Tuning a minibinder against a polyketide cyclase family protein

The target is an Actinomycetes protein of the polyketide cyclase / dehydrase and lipid transport family. The site runs along its N-terminal strand and takes in nearby strand residues and a helical surface.

Target sequence, possibly one domain of the protein: MKTVEFSTTTILSAAPEEVVEHLSDPANHVGLSPLVVAVRDIRRTPDEVRFTAVERFRFGPLRRDNVIEASMRLGARTVSGDVVSPGGVRLDYEFRIEAVAEGTRLVDHYRLSAPFGVLRFAVGQAKKVQVARGRELARRFSSTR

Starting minibinder, 91 residues: QIYPDDDLDLTFKFYDTPDGGDDEDAELIITLKVNLKNFKSLKEIRAELEKQVKKRKEEDPSVSDSDLQEALDITMVYVSEEFDEYRASLQ

Modelled complex:
């Protein structure tokens, strides 16, 4: 099993509190993680939220749905958790939300584990997800000006 | 997207977990670091990362060559896209 860690950063014009509130709701991740088309079976405890997400992959006319189990844990300025996918892919994610003069600096951190031969593909997909998430957050918060 | 200067300083850590082990048993393969501002081409970036791979192998010859090559290749997948976006933002 191989693991890689990496991060990307997005600057958002929204206040840190708004960003934390947005990311802390599993339903808001539909279309934010661009493959996620549905979130269901949300289970809340004081320490953790667990939920099922459906990722939809498209390869031309071919469509594949991947059902994943995810967790979310909230701090004052962090949203973190894990995602377990079929095929042995595990993601530990952490969003760190920092106040900056422009609004918010969002650090999107991934620790990604995958079986031999899968990791390169998983990293490529993860990079696309991180980029798309940054763009979509910027779009969602630009309307609050 | 806005690319602040510190977002161009990228770090990648690669680990191997033995069969039957967990996160506490993970063994570091390599840490690769690159600041995209310091380079004018992907060729230069790859050369820098190759130097880091060579240094890591010299420090610990027991690290697998195939694992080091995989780490380099994966890092270049990520870095190539970031570098292209960074260079485009300078136009």
């Amino acid at each position: 099993m191989k693991t890689v860690e990496f991060s990307t950063t997005t600057i958002l014009s929204a206040a840190p509190e708004e960003v934390v509130e947005h990311l802390s709701d599993p339903a808001n991740h539909v279309g934010l993680s661009p493959l996620v088309v549905a979130v269901r079976d949300i289970r809340r405890t004081p320490d953790e939220v667990r939920f099922t997400a459906v990722e939809r992959f498209r390869f031309g006319p071919l469509r594949r749905d991947n059902v994943i189990e995810a967790s979310m844990r909230l701090g004052a300025r962090t949203v973190s958790g894990d995602v377990v996918s079929p095929g042995g892919v595990r993601l530990d994610y952490e969003f760190r939300i920092e106040a900056v003069a422009e609004g918010t600096r969002l650090v999107d951190h991934y620790r990604l584990s995958a079986p031999f031969g899968v990791l390169r593909f998983a990293v490529g997909q993860a990079k696309k997800v991180q980029v798309a998430r940054g763009r979509e957050l910027a779009r969602r918060f630009s309307s609050t000006r | 997207q806005i690319y602040p200067d510190d977002d161009l300083d990228l770090t990648f850590k690669f680990y191997d977990t033995p069969d039957g082990g967990d996160d506490e048993d993970a063994e570091l393969i390599i840490t690769l670091k690159v600041n995209l501002k310091n380079f004018k081409s992907l060729k230069e970036i790859r050369a820098e990362l190759e130097k880091q791979v060579k240094k890591r192998k010299e420090e610990d010859p027991s690290v697998s060559d195939s694992d080091l090559q995989e780490a380099l290749d994966i890092t270049m997948v990520y870095v190539s896209e970031e570098f292209d976006e960074y260079r485009a933002s300078l136009q």

All structures and effects on binding here are computational predictions, not measurements. Each mutant makes its swaps in the running best, initially the starting binder, and is compared with it.

Problem: Binder Ile29 rests against target Lys2, while Ile74, on the binder's second helix, meets target Leu119, Arg120 and Val123. Are I29D and I74Y together expected to increase affinity?

Solution: No, a large decrease is expected, and no reliable bound structure emerges. A charge in place of Ile29 or a bulky ring in place of Ile74 could spoil hydrophobic packing, but the effects cannot be separated.

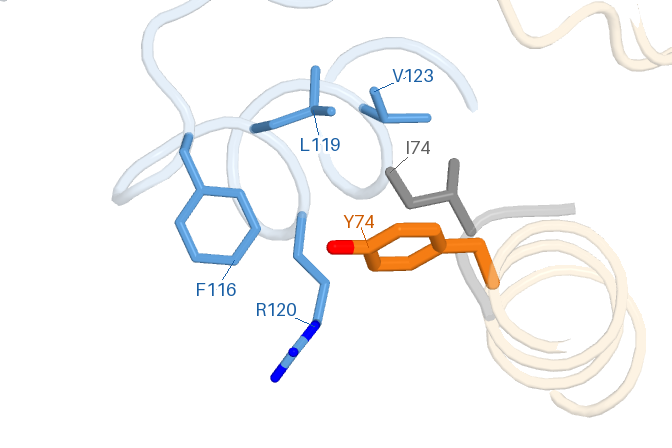
I74Y near target Leu119, Arg120 and Val123, with the old side chain gray, the new one orange and target residues blue. Throughout, dashed lines are the polar contacts of just the one model drawn; some don't hold up in repeat predictions, and the text doesn't count them.

Problem: Phe12, on the binder's first strand, lies against target Phe6. Briefly, what does F12Y do to binding?

Solution: It severely impairs predicted binding, leaving the binder's placement uncertain. Tyrosine adds only a hydroxyl, so this spot probably lacks room or a partner for a polar group.

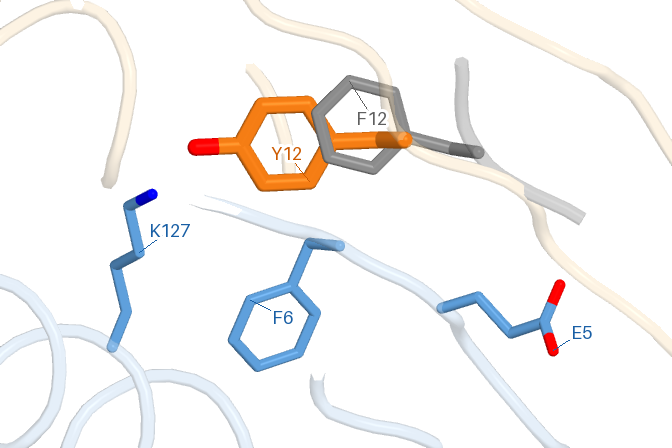
F12Y with target Glu5, Phe6 and Lys127.

Problem: Asp16, on the same binder strand, forms a salt bridge with target Lys2. Is the D16L mutant worse at binding than the running best?

Solution: No, they are predicted to be comparable, and the swap is not kept. Leucine still touches Lys2, which gains a salt bridge to binder Glu70, perhaps making up for the lost one.

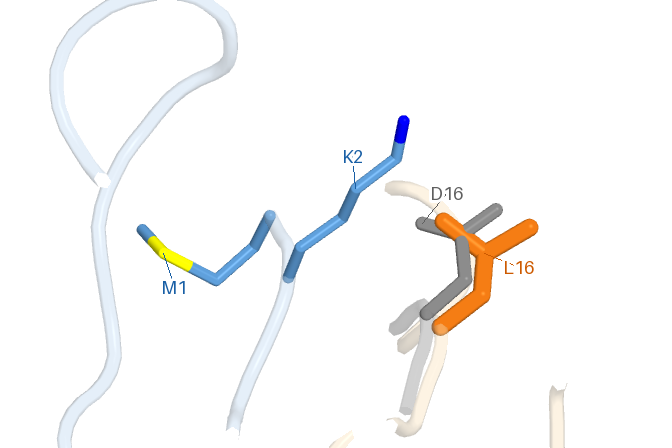
D16L beside target Met1 and Lys2.

Problem: Binder Phe14, also on the first strand, sits against target Val4. What consequence does F14I have?

Solution: Predicted binding becomes weaker, with no dependable model of the complex. Isoleucine is hydrophobic and suits strands, which suggests that the ring's size or shape matters.

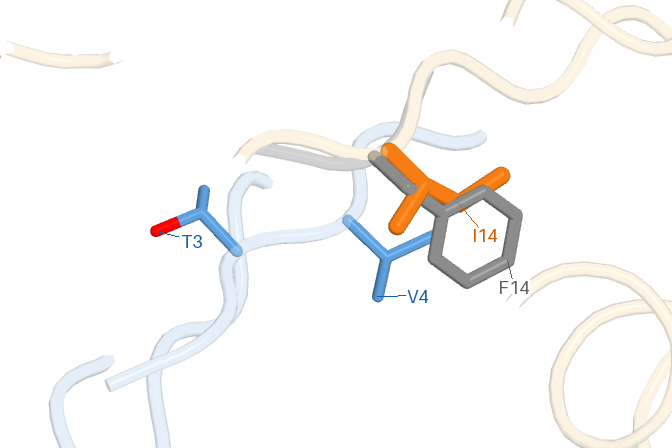
F14I beside target Thr3 and Val4.

Problem: On the binder's second helix, Ile74 contacts target Leu119, Arg120 and Val123, and Val77 leans on that same arginine. Could I74Q with V77M boost binding?

Solution: No, the pair is predicted to reduce it sharply, and the binder cannot be placed reliably. Both mutants lacking Ile74 fare badly, hinting that its packing matters, though neither changes it alone.

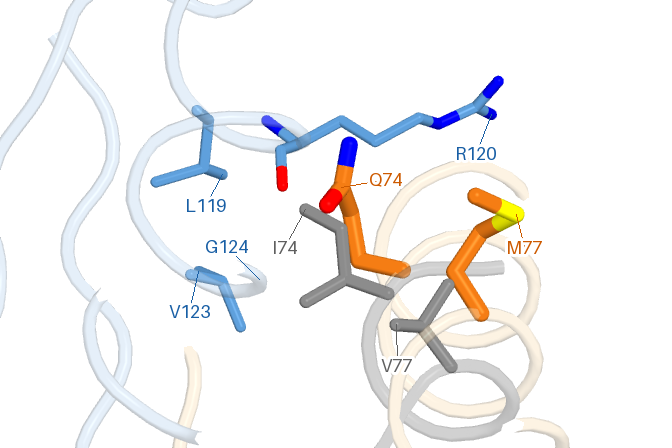
I74Q and V77M with target Leu119, Arg120 and Val123.

Problem: Asp7, in the binder's opening loop, touches target Thr9. Is D7E expected to increase affinity?

Solution: Yes, an increase is expected, and this becomes the running best. Glu7 still touches Thr9, while binder Asp67 stops packing against target Lys2. The longer side chain may fit more comfortably, but the contacts do not explain the gain.

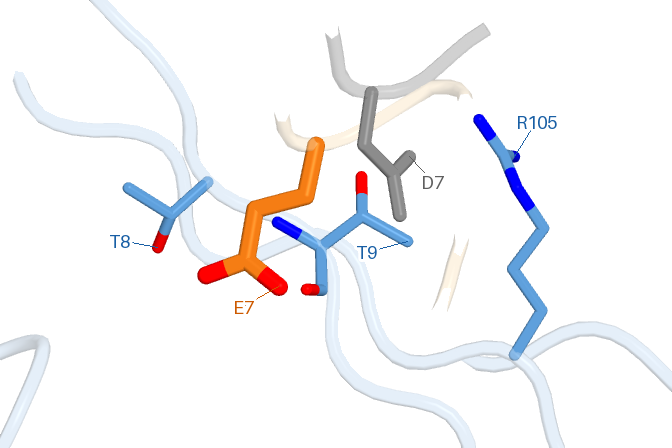
D7E with target Thr8, Thr9 and Arg105.

Problem: Binder Phe12 meets target Phe6. Tyr78, on the binder's second helix, touches target Phe6, Val123 and Lys127 and hydrogen-bonds to Gln130. In short, how do F12R and Y78F affect binding?

Solution: They greatly impair it in the prediction, which yields no trustworthy complex. Burying a charge at position 12 is a plausible cause, given F12Y, but losing the Tyr78 hydroxyl may contribute.

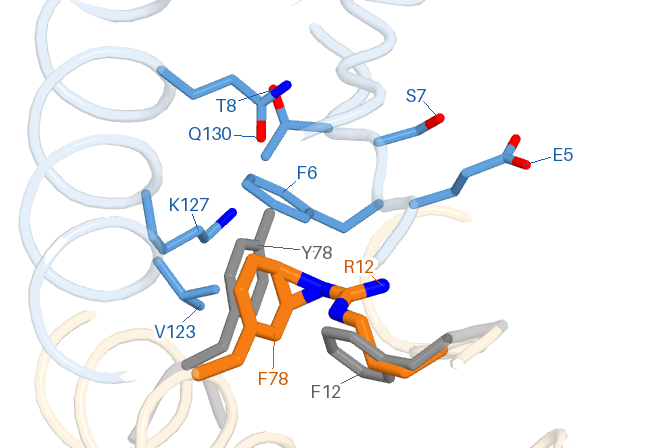
F12R and Y78F with target Phe6, Val123, Lys127 and Gln130.

Problem: Thr11, on the binder's first strand, only grazes target Glu5 and Phe6. Does T11E bind worse than the running best?

Solution: No, computed binding is similar, and the running best stands. Glutamate stays just as peripheral, probably too far out for its charge to matter.

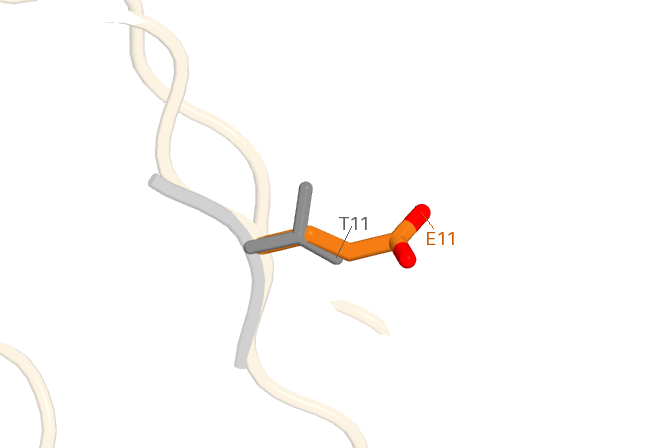
T11E, with no target residue close enough to draw.

Problem: Glu70, on the binder's second helix, rests on target Phe116. What does E70W mean for binding?

Solution: Predicted binding is essentially unchanged, so Glu70 stays. Tryptophan reaches target Lys2, Phe116 and Leu119, but binder Ile29 loses Lys2 and binder Ile74 loses Leu119. The ring seems to trade old packing for new.

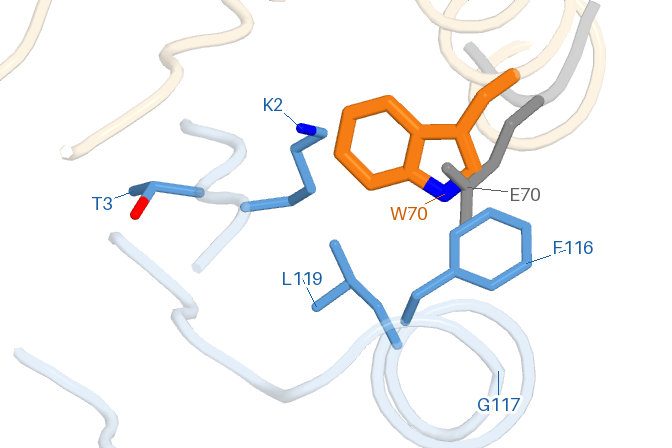
E70W among target Lys2, Phe116 and Leu119.

Problem: Binder Asp6, in the opening loop, touches target Thr9 and forms a salt bridge with target Arg105. Could D6L boost affinity?

Solution: No, it is predicted to reduce it. Leucine finds no lasting contact, and binder Pro4 slips off target Ile11. The charge pair probably anchors this loop.

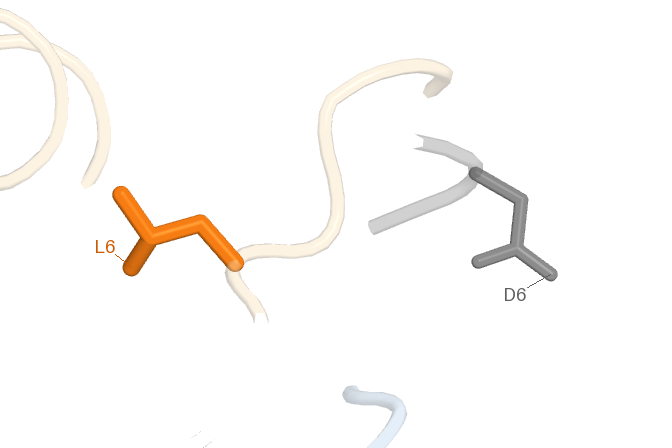
D6L, with the old binder laid onto the new pose and no target residue near enough to draw.

Problem: Tyr15, on the binder's first strand, pairs its backbone with target Thr3 and lies across target Thr3 and Glu5. Is Y15F expected to raise affinity?

Solution: No real change is expected, and the swap is dropped. Phenylalanine loses the Thr3 packing but keeps the backbone bond and the Glu5 contact, while binder Glu85 picks up target Val131. The hydroxyl appears dispensable.

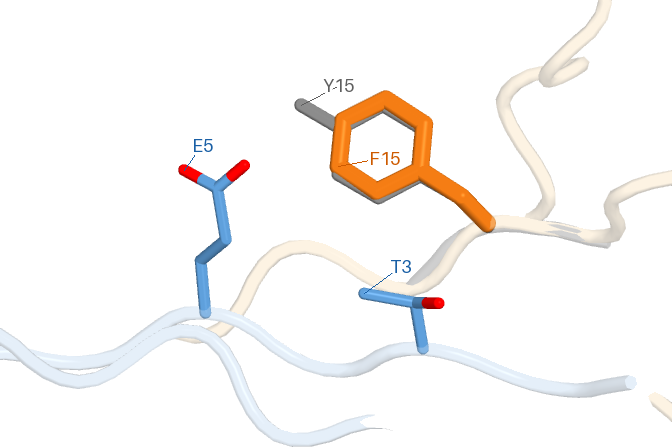
Y15F with target Thr3 and Glu5.

Problem: Binder Phe12 still sits against target Phe6 with D7E in place. Briefly, what does F12Y do in this background?

Solution: It badly impairs predicted binding, again without a convincing bound arrangement. The loop swap apparently does nothing to make a hydroxyl tolerable here.

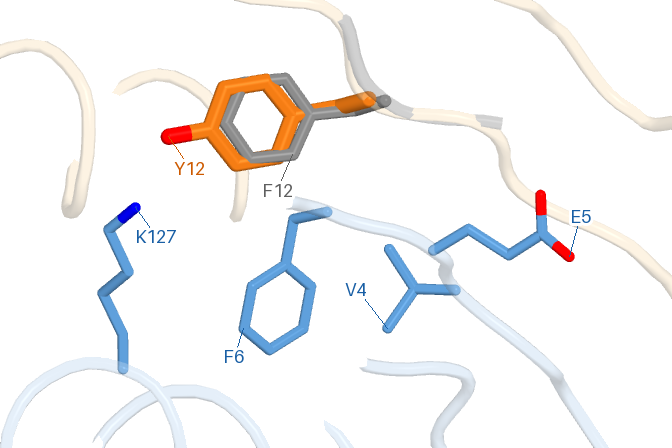
F12Y with target Val4, Glu5, Phe6 and Lys127.

Problem: Lys55 and Ser66, on the binder's first and second helices respectively, make no persistent target contact. Is a mutant with K55E and S66A worse at binding?

Solution: No, it is modelled as comparable, and neither swap is kept. Binder Asp6 loses its touch on target Thr9, but neither new residue engages the target, which likely explains the tie.

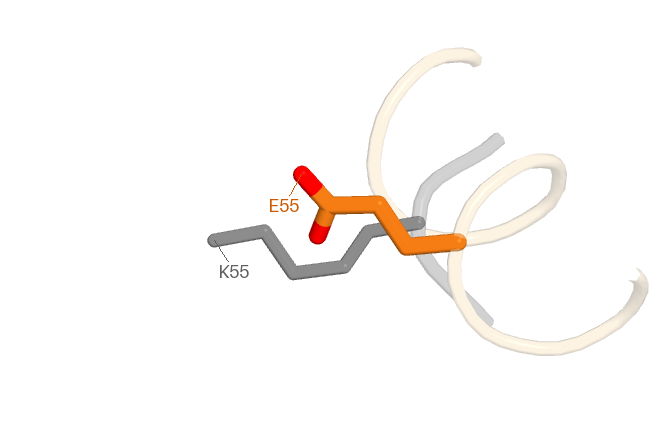
K55E, with no target residue within drawing range.

Problem: Leu10, on the binder's first strand, just brushes target Ser7. What consequence does L10Y have?

Solution: Predicted binding becomes much stronger, and L10Y joins D7E in the running best. Tyrosine only skims target Ser7 and Thr8, while binder Phe12 gains contact with target Val4. The ring may help seat the strand, although its own contacts hardly explain so large a gain.

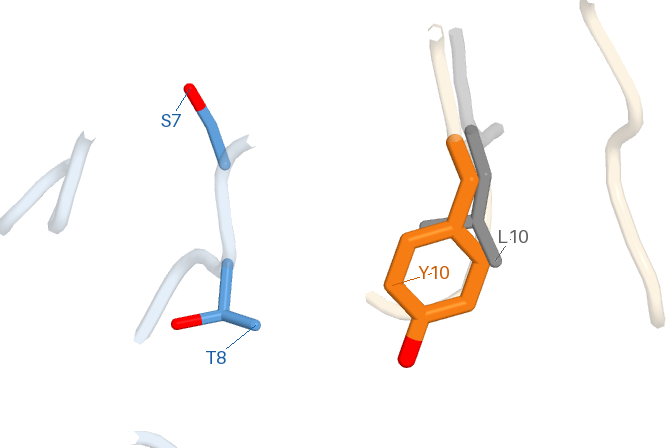
L10Y beside target Ser7 and Thr8.

Problem: Pro4, in the binder's opening loop, lies on target Ile11, and binder Val77 leans on target Arg120. Could P4S with V77D boost binding?

Solution: Yes, a boost is predicted, and both enter the running best. Asp77 forms a salt bridge with Arg120. Ser4 hardly reaches Ile11, but binder Glu7 now packs there and hydrogen-bonds to its backbone, and binder Asp23 pairs with target Arg111. Better charge matching and a resettled loop are both plausible, so neither swap gets sole credit.

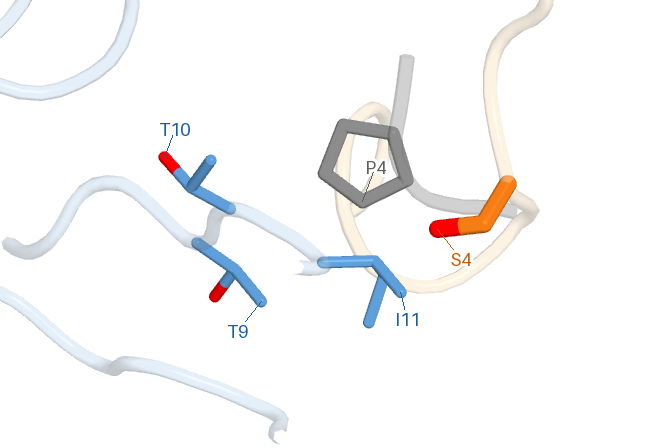
P4S near target Thr9, Thr10 and Ile11.

Problem: Lys55, on the binder's first helix, has no regular partner on the target. Is K55E alone expected to increase affinity?

Solution: No, about the same affinity is expected, and Lys55 stays. Glutamate also finds no partner, so the charge reversal probably goes unfelt at the interface.

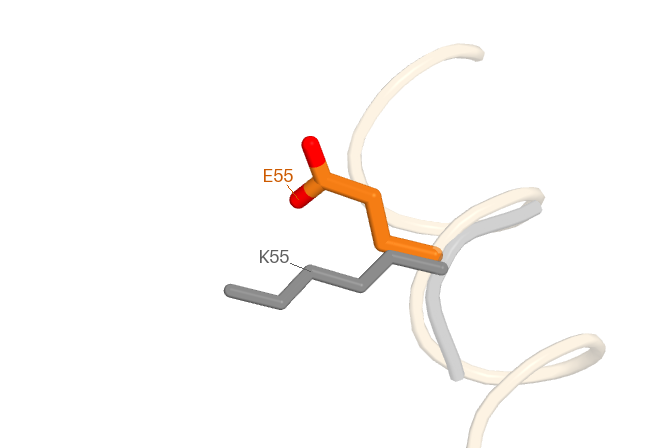
K55E, with no target residue near enough to show.

The best design overall carries P4S, D7E, L10Y and V77D. It is predicted to bind far better than the start, with a confidently modelled interface.

Final sequence: QIYSDDELDYTFKFYDTPDGGDDEDAELIITLKVNLKNFKSLKEIRAELEKQVKKRKEEDPSVSDSDLQEALDITMDYVSEEFDEYRASLQ

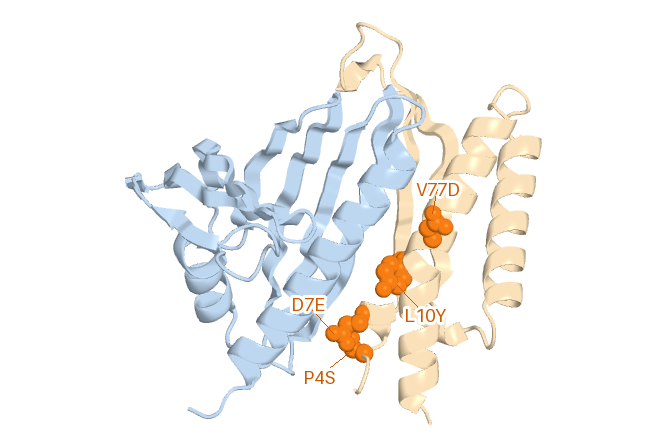
The final complex, target pale blue and binder pale orange, with side chains that differ from the start as orange spheres.

The predictions favor a binder strand that pairs with the target's N-terminal strand, with the backbones of binder Lys13, Tyr15 and Thr17 bonding to target Glu5, Thr3 and Met1. On that binder strand they prefer phenylalanine at 12 and 14 and tyrosine at 10, while either ring serves at 15. From the second helix, hydrophobic Ile74 covers target Leu119 and Val123, and binder Tyr78 reaches target Phe6 and Gln130, though neither binder residue is tested alone.

Around this core, the favored design sets acids against the target's basic residues: Asp6 with Arg105, Asp23 with Arg111, Asp16 and Asp67 with Lys2, Asp73 and Asp77 with Arg120, Glu81 and Glu82 with Lys127, and Glu85 with Arg135. Glutamate is preferred to aspartate at binder position 7. The predictions argue against a polar group at 12, trading the ring at 14 for isoleucine, removing the acid at 6 and, less certainly, replacing Ile74.